Q: The target is a nucleoside/nucleotide kinase family protein from Paracoccaceae: MPGPRSVVALAGAPGSGKSTLAEALVARLPGAVLLPMDGFHLDDRVLDARGLRARKGAPETFDAAGFVALLGRVRAGGEVVFPIFDRSREIAIAGAGVIAAETRLVVVEGNYLLLDRDPWRAASYDLTVMLDVPEAELRRRLTARWQGYGADVEAHLQNDMTNALTVIRESRPADLVV

The starting design is a 73-residue minibinder: DDDDDDEIIRIILRIILALLQLAKRSKNPPLVRILGEGFEEVLEELEEENPELLEEVEEEIREMRAAAAARRR

Computed backbone of the complex, before any changes:
Amino acid sequence: MPGPRSVVALAGAPGSGKSTLAEALVARLPGAVLLPMDGFHLDDRVLDARGLRARKGAPETFDAAGFVALLGRVRAGGEVVFPIFDRSREIAIAGAGVIAAETRLVVVEGNYLLLDRDPWRAASYDLTVMLDVPEAELRRRLTARWQGYGADVEAHLQNDMTNALTVIRESRPADLVV
Amino acid sequence: DDDDDDEIIRIILRIILALLQLAKRSKNPPLVRILGEGFEEVLEELEEENPELLEEVEEEIREMRAAAAARRR
Repeated sequence: MPGPRSVVALAGAPGSGKSTLAEALVARLPGAVLLPMDGFHLDDRVLDARGLRARKGAPETFDAAGFVALLGRVRAGGEVVFPIFDRSREIAIAGAGVIAAETRLVVVEGNYLLLDRDPWRAASYDLTVMLDVPEAELRRRLTARWQGYGADVEAHLQNDMTNALTVIRESRPADLVV
Repeated sequence: DDDDDDEIIRIILRIILALLQLAKRSKNPPLVRILGEGFEEVLEELEEENPELLEEVEEEIREMRAAAAARRR
């Protein structure tokens, strides 16, 4: 019988650097698999129908219930296939990632992993980590990112800062804050 | 000193150490082995590339272990 699988949550606000950290961690732990939350973005088609396109990235713009259900399958063990978000096309691609049955460690990375709001609250992990980046630093990083878009920087910044404050203010305590 | 790689490595070691403690408490030897090997490889990487950071990291780890022991009784 294979040993139990452990699931680590690596959470942080937009601009906190959680994706870079998660990739660096997994690269140094052979056999570990990265499970990004952003594969669960709702498609623009759904966001448009709900009038939520301007809030893309907010907690309500993800398939949170689907994420929690898939996480339950991951924790139960066995092979799990998961979606990956393709940044160049701005779409989620079903069946794009694989957690093999023998995988012992899964690193989950995302903004809302610890959000104290249903359905996110139902997510269960073995270890939780929150990247604690001051709000002012998040604003600087996010401003720099948006300057390359050429579009309405202020609206994008306002949306991302709203999402960042949601993470800071409404997340459950983590086992480790970094 | 403003090296982003140094900060990332510090955080990675803290996470691996926390995972090691979890794996030992839950009696998960295969995971302890993977994490232990990863921990040692990162320390070897530091010894070769940034021995001054290794010295700082080892002191930080010692302090974290002492603080955890004090809370455990």

How does it sit on the target?

A: All structures and outcomes here are computed predictions, not measurements. The binder's first helix lays Ile11, Ile12, Ile15, Ile16, Ala18 and Leu19 across a hydrophobic patch that includes target Val8, Leu21, Leu25, Leu29, Leu127 and Val178. Binder Asn28, in a loop, meets target Pro4, while the second helix brings Val42 and Glu45 to target Arg28. This design is our first reference, and each mutant is built from and compared with the current reference.

Q: How do L35A, G36A and V42D affect recognition of the target?

A: Predicted recognition suffers. Binder Asp42 gains a salt bridge to target Arg28, but binder Glu45 loses its own. Ala35 hardly reaches target Leu29, and binder position 36 has no steady contact either way. Trading salt bridges may not repay the lost packing.

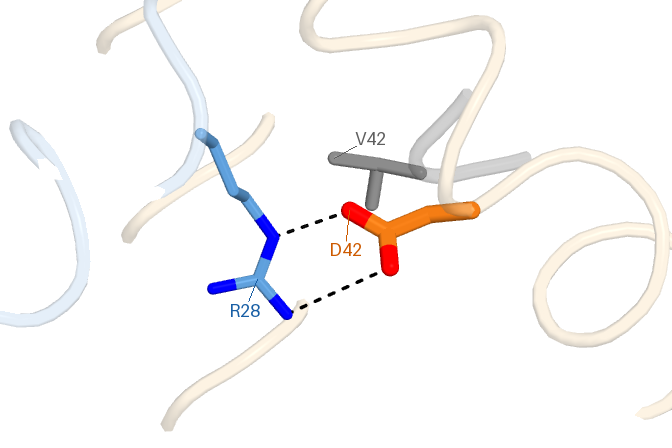
V42D beside target Arg28, with the old side chain gray, the new one orange and the target's residues blue. The close-ups each come from a single predicted structure, whose polar contacts are dashed; the text counts only contacts that most of the models share.

Q: I'm worried I8L, I11P and E45K might wreck binding. Should I be?

A: No, they seem to leave predicted binding alone. Binder Leu8 settles against target Leu21, and Pro11 keeps the isoleucine's partners, although proline usually strains a helix. Lys45 replaces the salt bridge with a like charge near target Arg28, suggesting that bridge is dispensable.

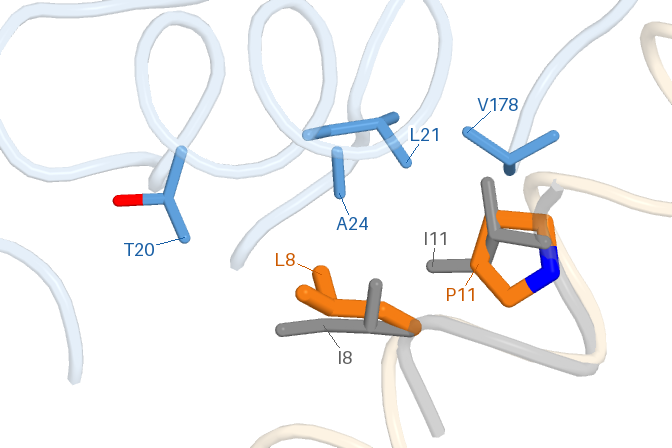
I11P and I8L with target Thr20, Leu21, Ala24 and Val178.

Q: Do I12W, R14I, A18Y and L19V improve binding?

A: No, they make predicted binding worse. Binder Trp12 hydrogen-bonds to the target backbone and Tyr18 reaches target Leu176. However, binder Ile14 loses arginine's backbone hydrogen bond, and the shorter Val19 gives up target Leu105 and Leu127. No single mutation can be blamed.

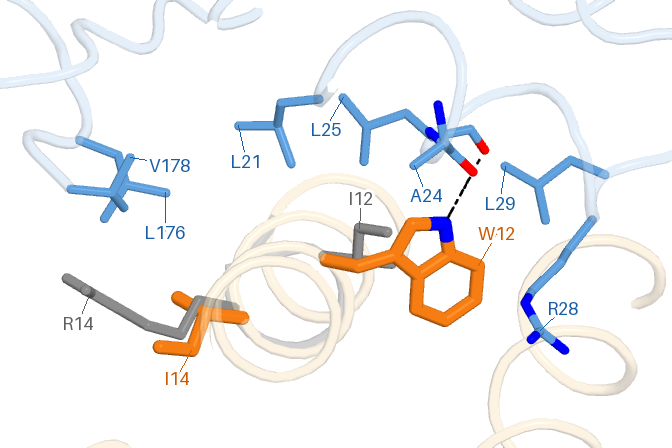
I12W and R14I with target Ala24, Leu25, Arg28, Leu29 and Leu176.

Q: What do I12K, L19F and E45Q do to recognition?

A: Modelled recognition suffers badly, and the binder shifts. Its Phe19 keeps leucine's partners, but Lys12 and Gln45 make no steady contact, and Ile11, Ile15 and Ile16 each lose some packing. A charge probably suits the hydrophobic spot at target Ala24 and Leu25 poorly.

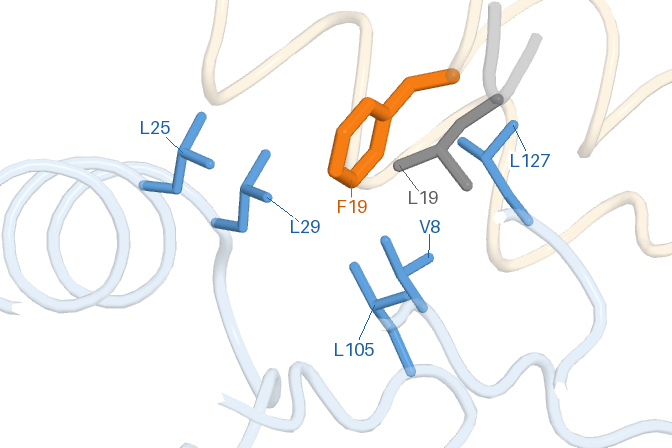
L19F among target Val8, Leu105 and Leu127.

Q: Should I worry about I11Q, N28D, P30I and G38A?

A: No, they are predicted to enhance binding, and this mutant becomes the reference. Binder Asp28 trades a backbone hydrogen bond with target Pro4 for a salt bridge with target Arg104, which binder Ile30 also leans against. Binder Gln11 and Ala38 keep their predecessors' contacts, so engaging that arginine is the likeliest explanation.

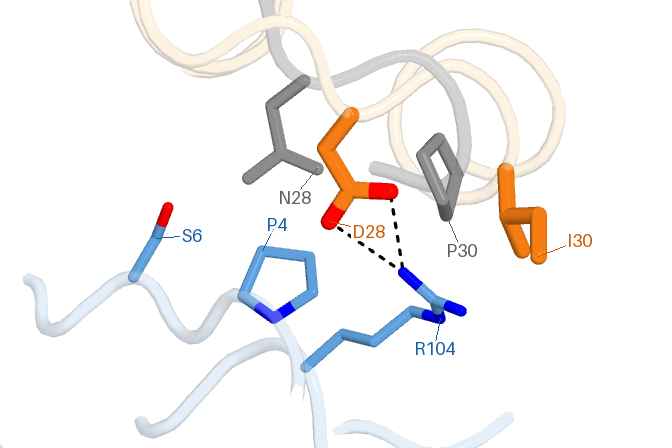
N28D and P30I with target Pro4, Ser6 and Arg104.

Q: Does adding Q11D, R14W, D28E and I34V improve binding?

A: No, the prediction is roughly neutral. Binder Asp11 and Val34 sit much as their predecessors do, Trp14 loses the hydrogen bond to target Val177, and Glu28 loses the bridge to target Arg104. Neither polar link appears essential.

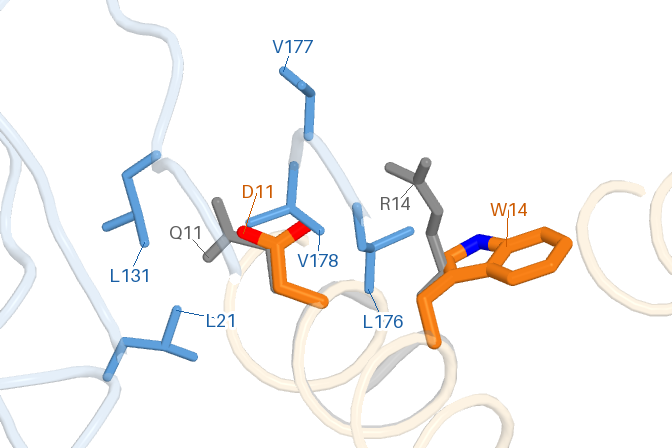
Q11D and R14W with target Leu21, Leu176, Val177 and Val178.

Q: Can you explain the effect of I8L, L22I and E45M?

A: Predicted recognition looks essentially the same. Binder Leu8 rests on target Leu21 and Ala24, while Ile22 loosens from target Asp126 and Met45 cannot form a salt bridge with target Arg28. The gains and losses may cancel.

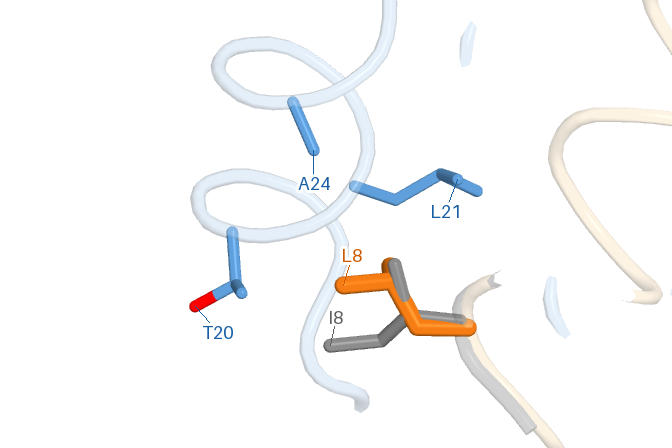
I8L beside target Thr20, Leu21 and Ala24.

Q: Could L19P, S26N and I30F wreck binding?

A: Yes, binding is predicted to worsen sharply. Binder Phe30 stays on target Arg104 and Asn26 gives up only a faint contact, but Pro19 loses target Val8 and Leu105. Proline here plausibly both removes packing and distorts the main binding helix.

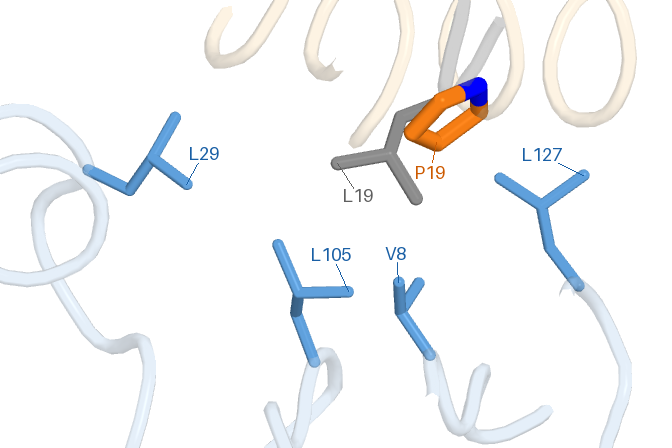
L19P among target Val8, Leu29, Leu105 and Leu127.

Q: Do R14V, L19K and D28E improve binding?

A: No, they are computed to be roughly neutral. Binder Val14 and Glu28 lose their positions' polar links. Lys19 still lies against target Val8 and Leu127 and hydrogen-bonds to target Ser6, so its long hydrocarbon stem may stand in for leucine.

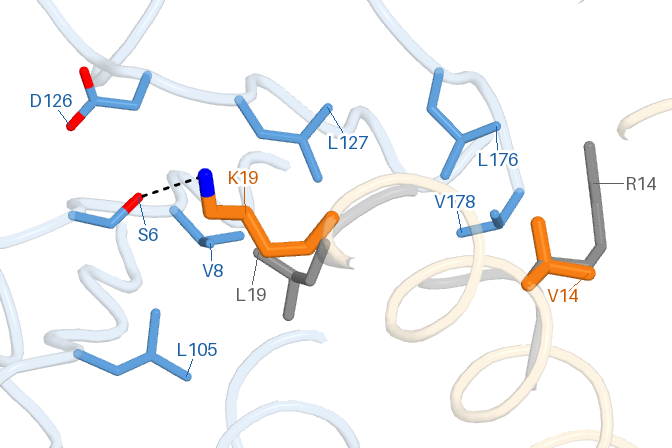
L19K and R14V with target Ser6, Val8, Leu127 and Leu176.

Q: How does recognition respond to Q11L, A18F, I30D and E45D?

A: It is predicted to suffer. Binder Leu11 and Asp45 keep the existing contacts, and Asp30 swaps packing for a salt bridge with target Arg104. Phe18 spreads onto target Asp175 and Leu176 as binder Arg14 and Leu19 lose contacts, perhaps through crowding.

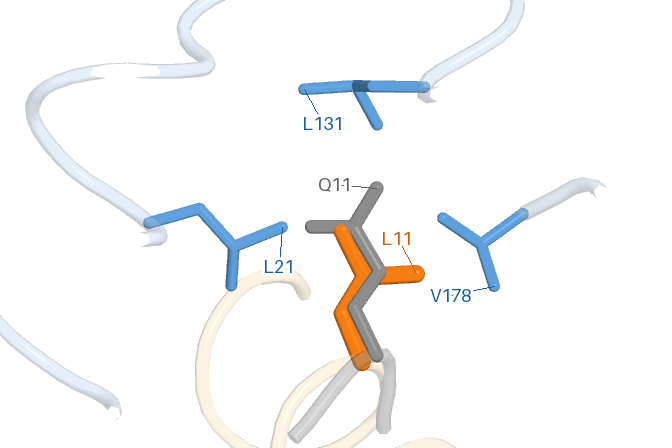
Q11L with target Leu21, Leu131 and Val178.

Q: Are Q11K, R14L and D28S cause for concern?

A: No, they seem to leave modelled binding alone. Binder Lys11 still covers target Leu21 and Val178, while Leu14 and Ser28 only graze the target. Again, the backbone hydrogen bond and the loop's salt bridge look expendable.

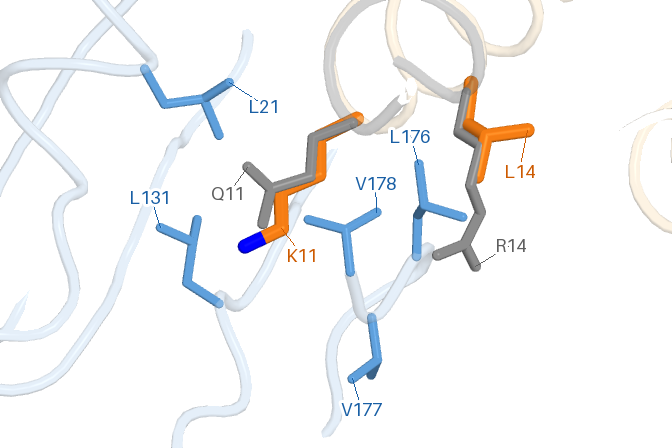
Q11K and R14L with target Leu21, Leu176, Val177 and Val178.

Q: Do I8F, R14L and L43K strengthen binding?

A: No, the expected effect is roughly neutral. Binder Phe8 makes fuller contact with target Thr20, Leu21 and Ala24, Leu14 retains only target Val178, and binder position 43 stays off the interface. Extra packing at binder position 8 seems to buy little.

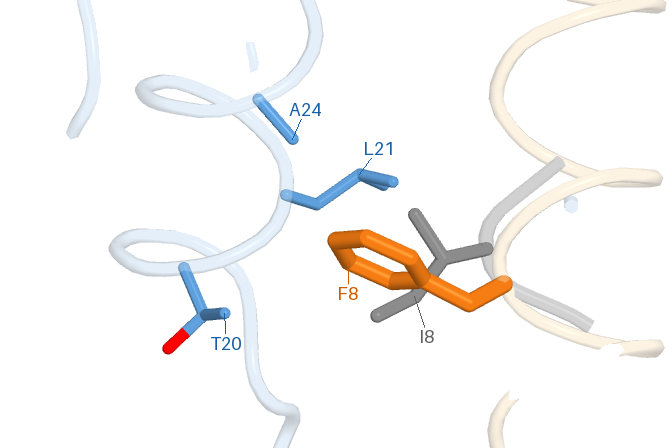
I8F against target Thr20, Leu21 and Ala24.

Q: What happens to recognition with I16W, A18L and D28W?

A: It suffers greatly in the prediction. Binder Trp16 adds contact with target Arg28, but Leu18 moves from target Leu127 to Leu176, and Trp28 loses target Arg104. Binder Arg14 also loses its hold. The added bulk may keep the helix from seating.

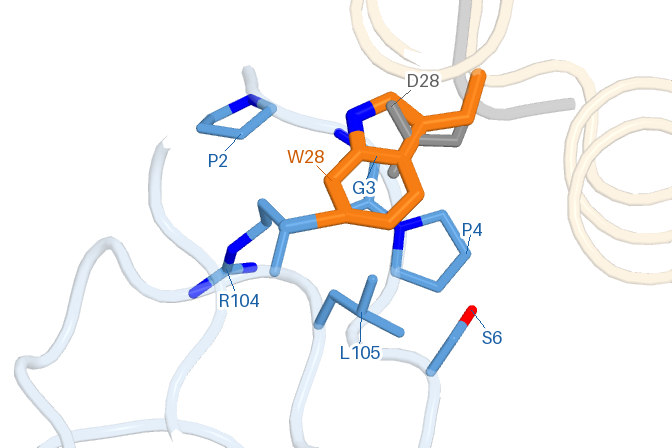
D28W near target Pro4, Ser6 and Arg104.

Q: I'm uneasy about Q11K, I15R and A38M. Should I be?

A: Yes, predicted binding is far worse, and the binder cannot be placed reliably, so its new contacts are unknown. Q11K is tolerated in an earlier mutant. I suspect I15R, which puts a charge where binder Ile15 meets target Leu21, Leu25 and Val129, though A38M may contribute.

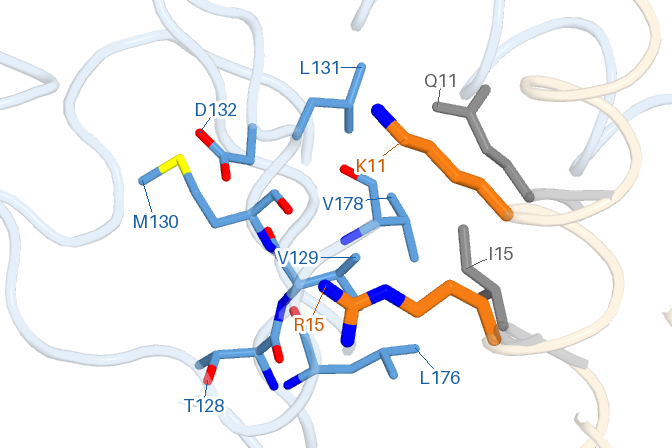
I15R and Q11K laid onto the reference pose, near target Val129, Leu131 and Val178.

Q: Do R14N, A18M, A38Q and E45K help binding?

A: No, they make computed binding worse. Binder Met18 and Gln38 gain contacts, but Asn14 loses the backbone hydrogen bond, Lys45 puts a positive charge by target Arg28, and binder Ile16 leaves target Leu25. Similar losses at binder positions 14 and 45 are tolerated elsewhere, which casts some suspicion on replacing Ala18.

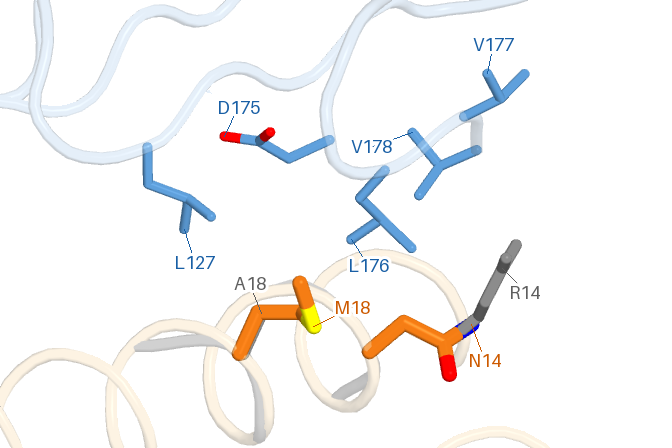
R14N and A18M with target Leu127, Leu176 and Val178.

Q: How do A18S, S26H, L31F and E45R affect recognition?

A: Predicted recognition suffers. Binder Ser18 stays on target Leu127, and Phe31 keeps target Leu105 while adding target Ser6. Binder His26 and Arg45 make no lasting contact. The contacts offer no clear cause, though polar serine may suit its leucine partner poorly.

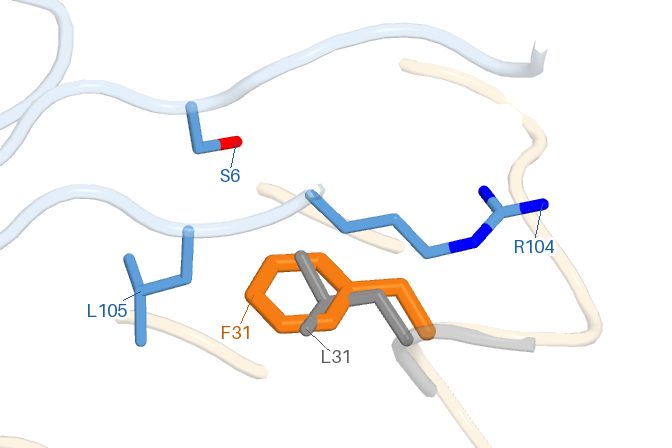
L31F with target Ser6, Arg104 and Leu105.

Q: Might R14L, L19I and L35A damage binding?

A: No, they are expected to enhance it, and this mutant becomes the reference. Binder Ile19 keeps target Val8 and Leu105 but not Leu127, Leu14 keeps target Val178, and Ala35 withdraws from target Leu29. Binder Ile34 takes over that contact, while Ile15 gains target Val178 and Leu22 gains target Ser6. The helices may settle more snugly, but no mutation is isolated.

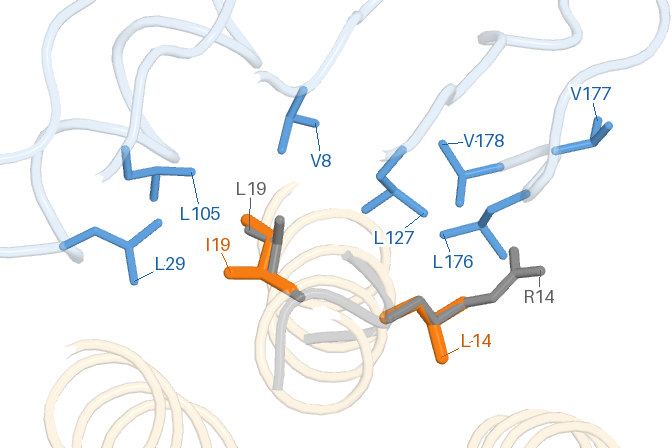
L19I and R14L with target Val8, Leu105, Leu127 and Val178.

Q: Do L14E, R25K, I34E and A35T improve binding?

A: No, they make predicted binding worse. Binder Glu14 still touches target Val178, but Glu34 loses target Leu29. Binder Lys25 and Thr35 lose faint contacts, and Met64 leaves target Leu176. Reduced hydrophobic cover is a plausible cause.

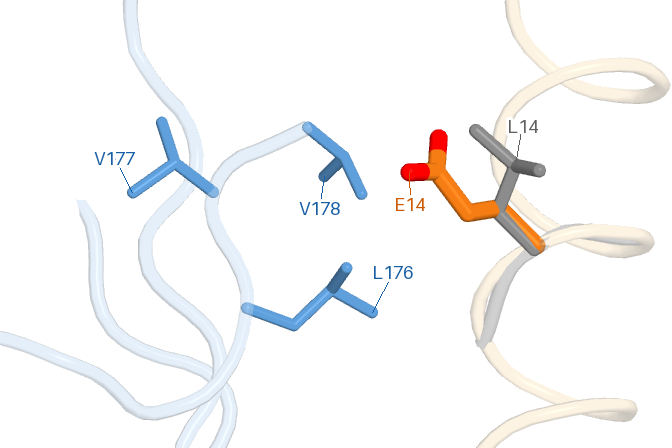
L14E beside target Leu176, Val177 and Val178.

Q: Which design comes out best overall?

A: The one carrying I11Q, N28D, P30I and G38A, followed by R14L, L19I and L35A. It is predicted to bind better than the start, with a confidently modelled interface: DDDDDDEIIRQILLIILAILQLAKRSKDPILVRIAGEAFEEVLEELEEENPELLEEVEEEIREMRAAAAARRR

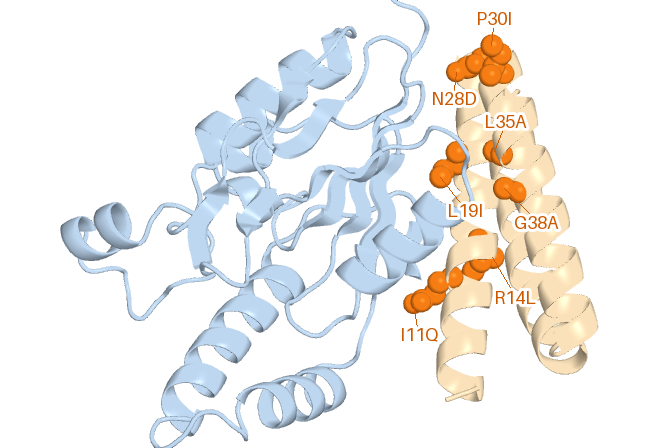
The final complex, with the target pale blue, the binder pale orange and side chains that differ from the start as orange spheres.

Q: So what does this target want from a binder?

A: The predictions favor a helix with medium-sized hydrophobic side chains at its centre. Binder Ile12, Ile15 and Ile16 cover target Leu21, Leu25, Leu29 and Val129, binder Ile19 meets target Val8 and Leu105, and little Ala18 fits against target Leu127. Around that core, they favor binder Asp28 and Ile30 together at target Arg104, and hydrophobic Leu31 and Ile34 on target Leu105 and Leu29. Binder positions 8, 11, 14 and 45 accept varied chemistry, and no single salt bridge looks essential.

Because the mutations come in groups, the warnings are inferences. Every mutant replacing binder Ile12 or Ala18 fares worse. The largest predicted losses accompany a positive charge at binder position 12 or 15, proline at 19, or tryptophans at 16 and 28 alongside Leu18, so the predictions favor avoiding those.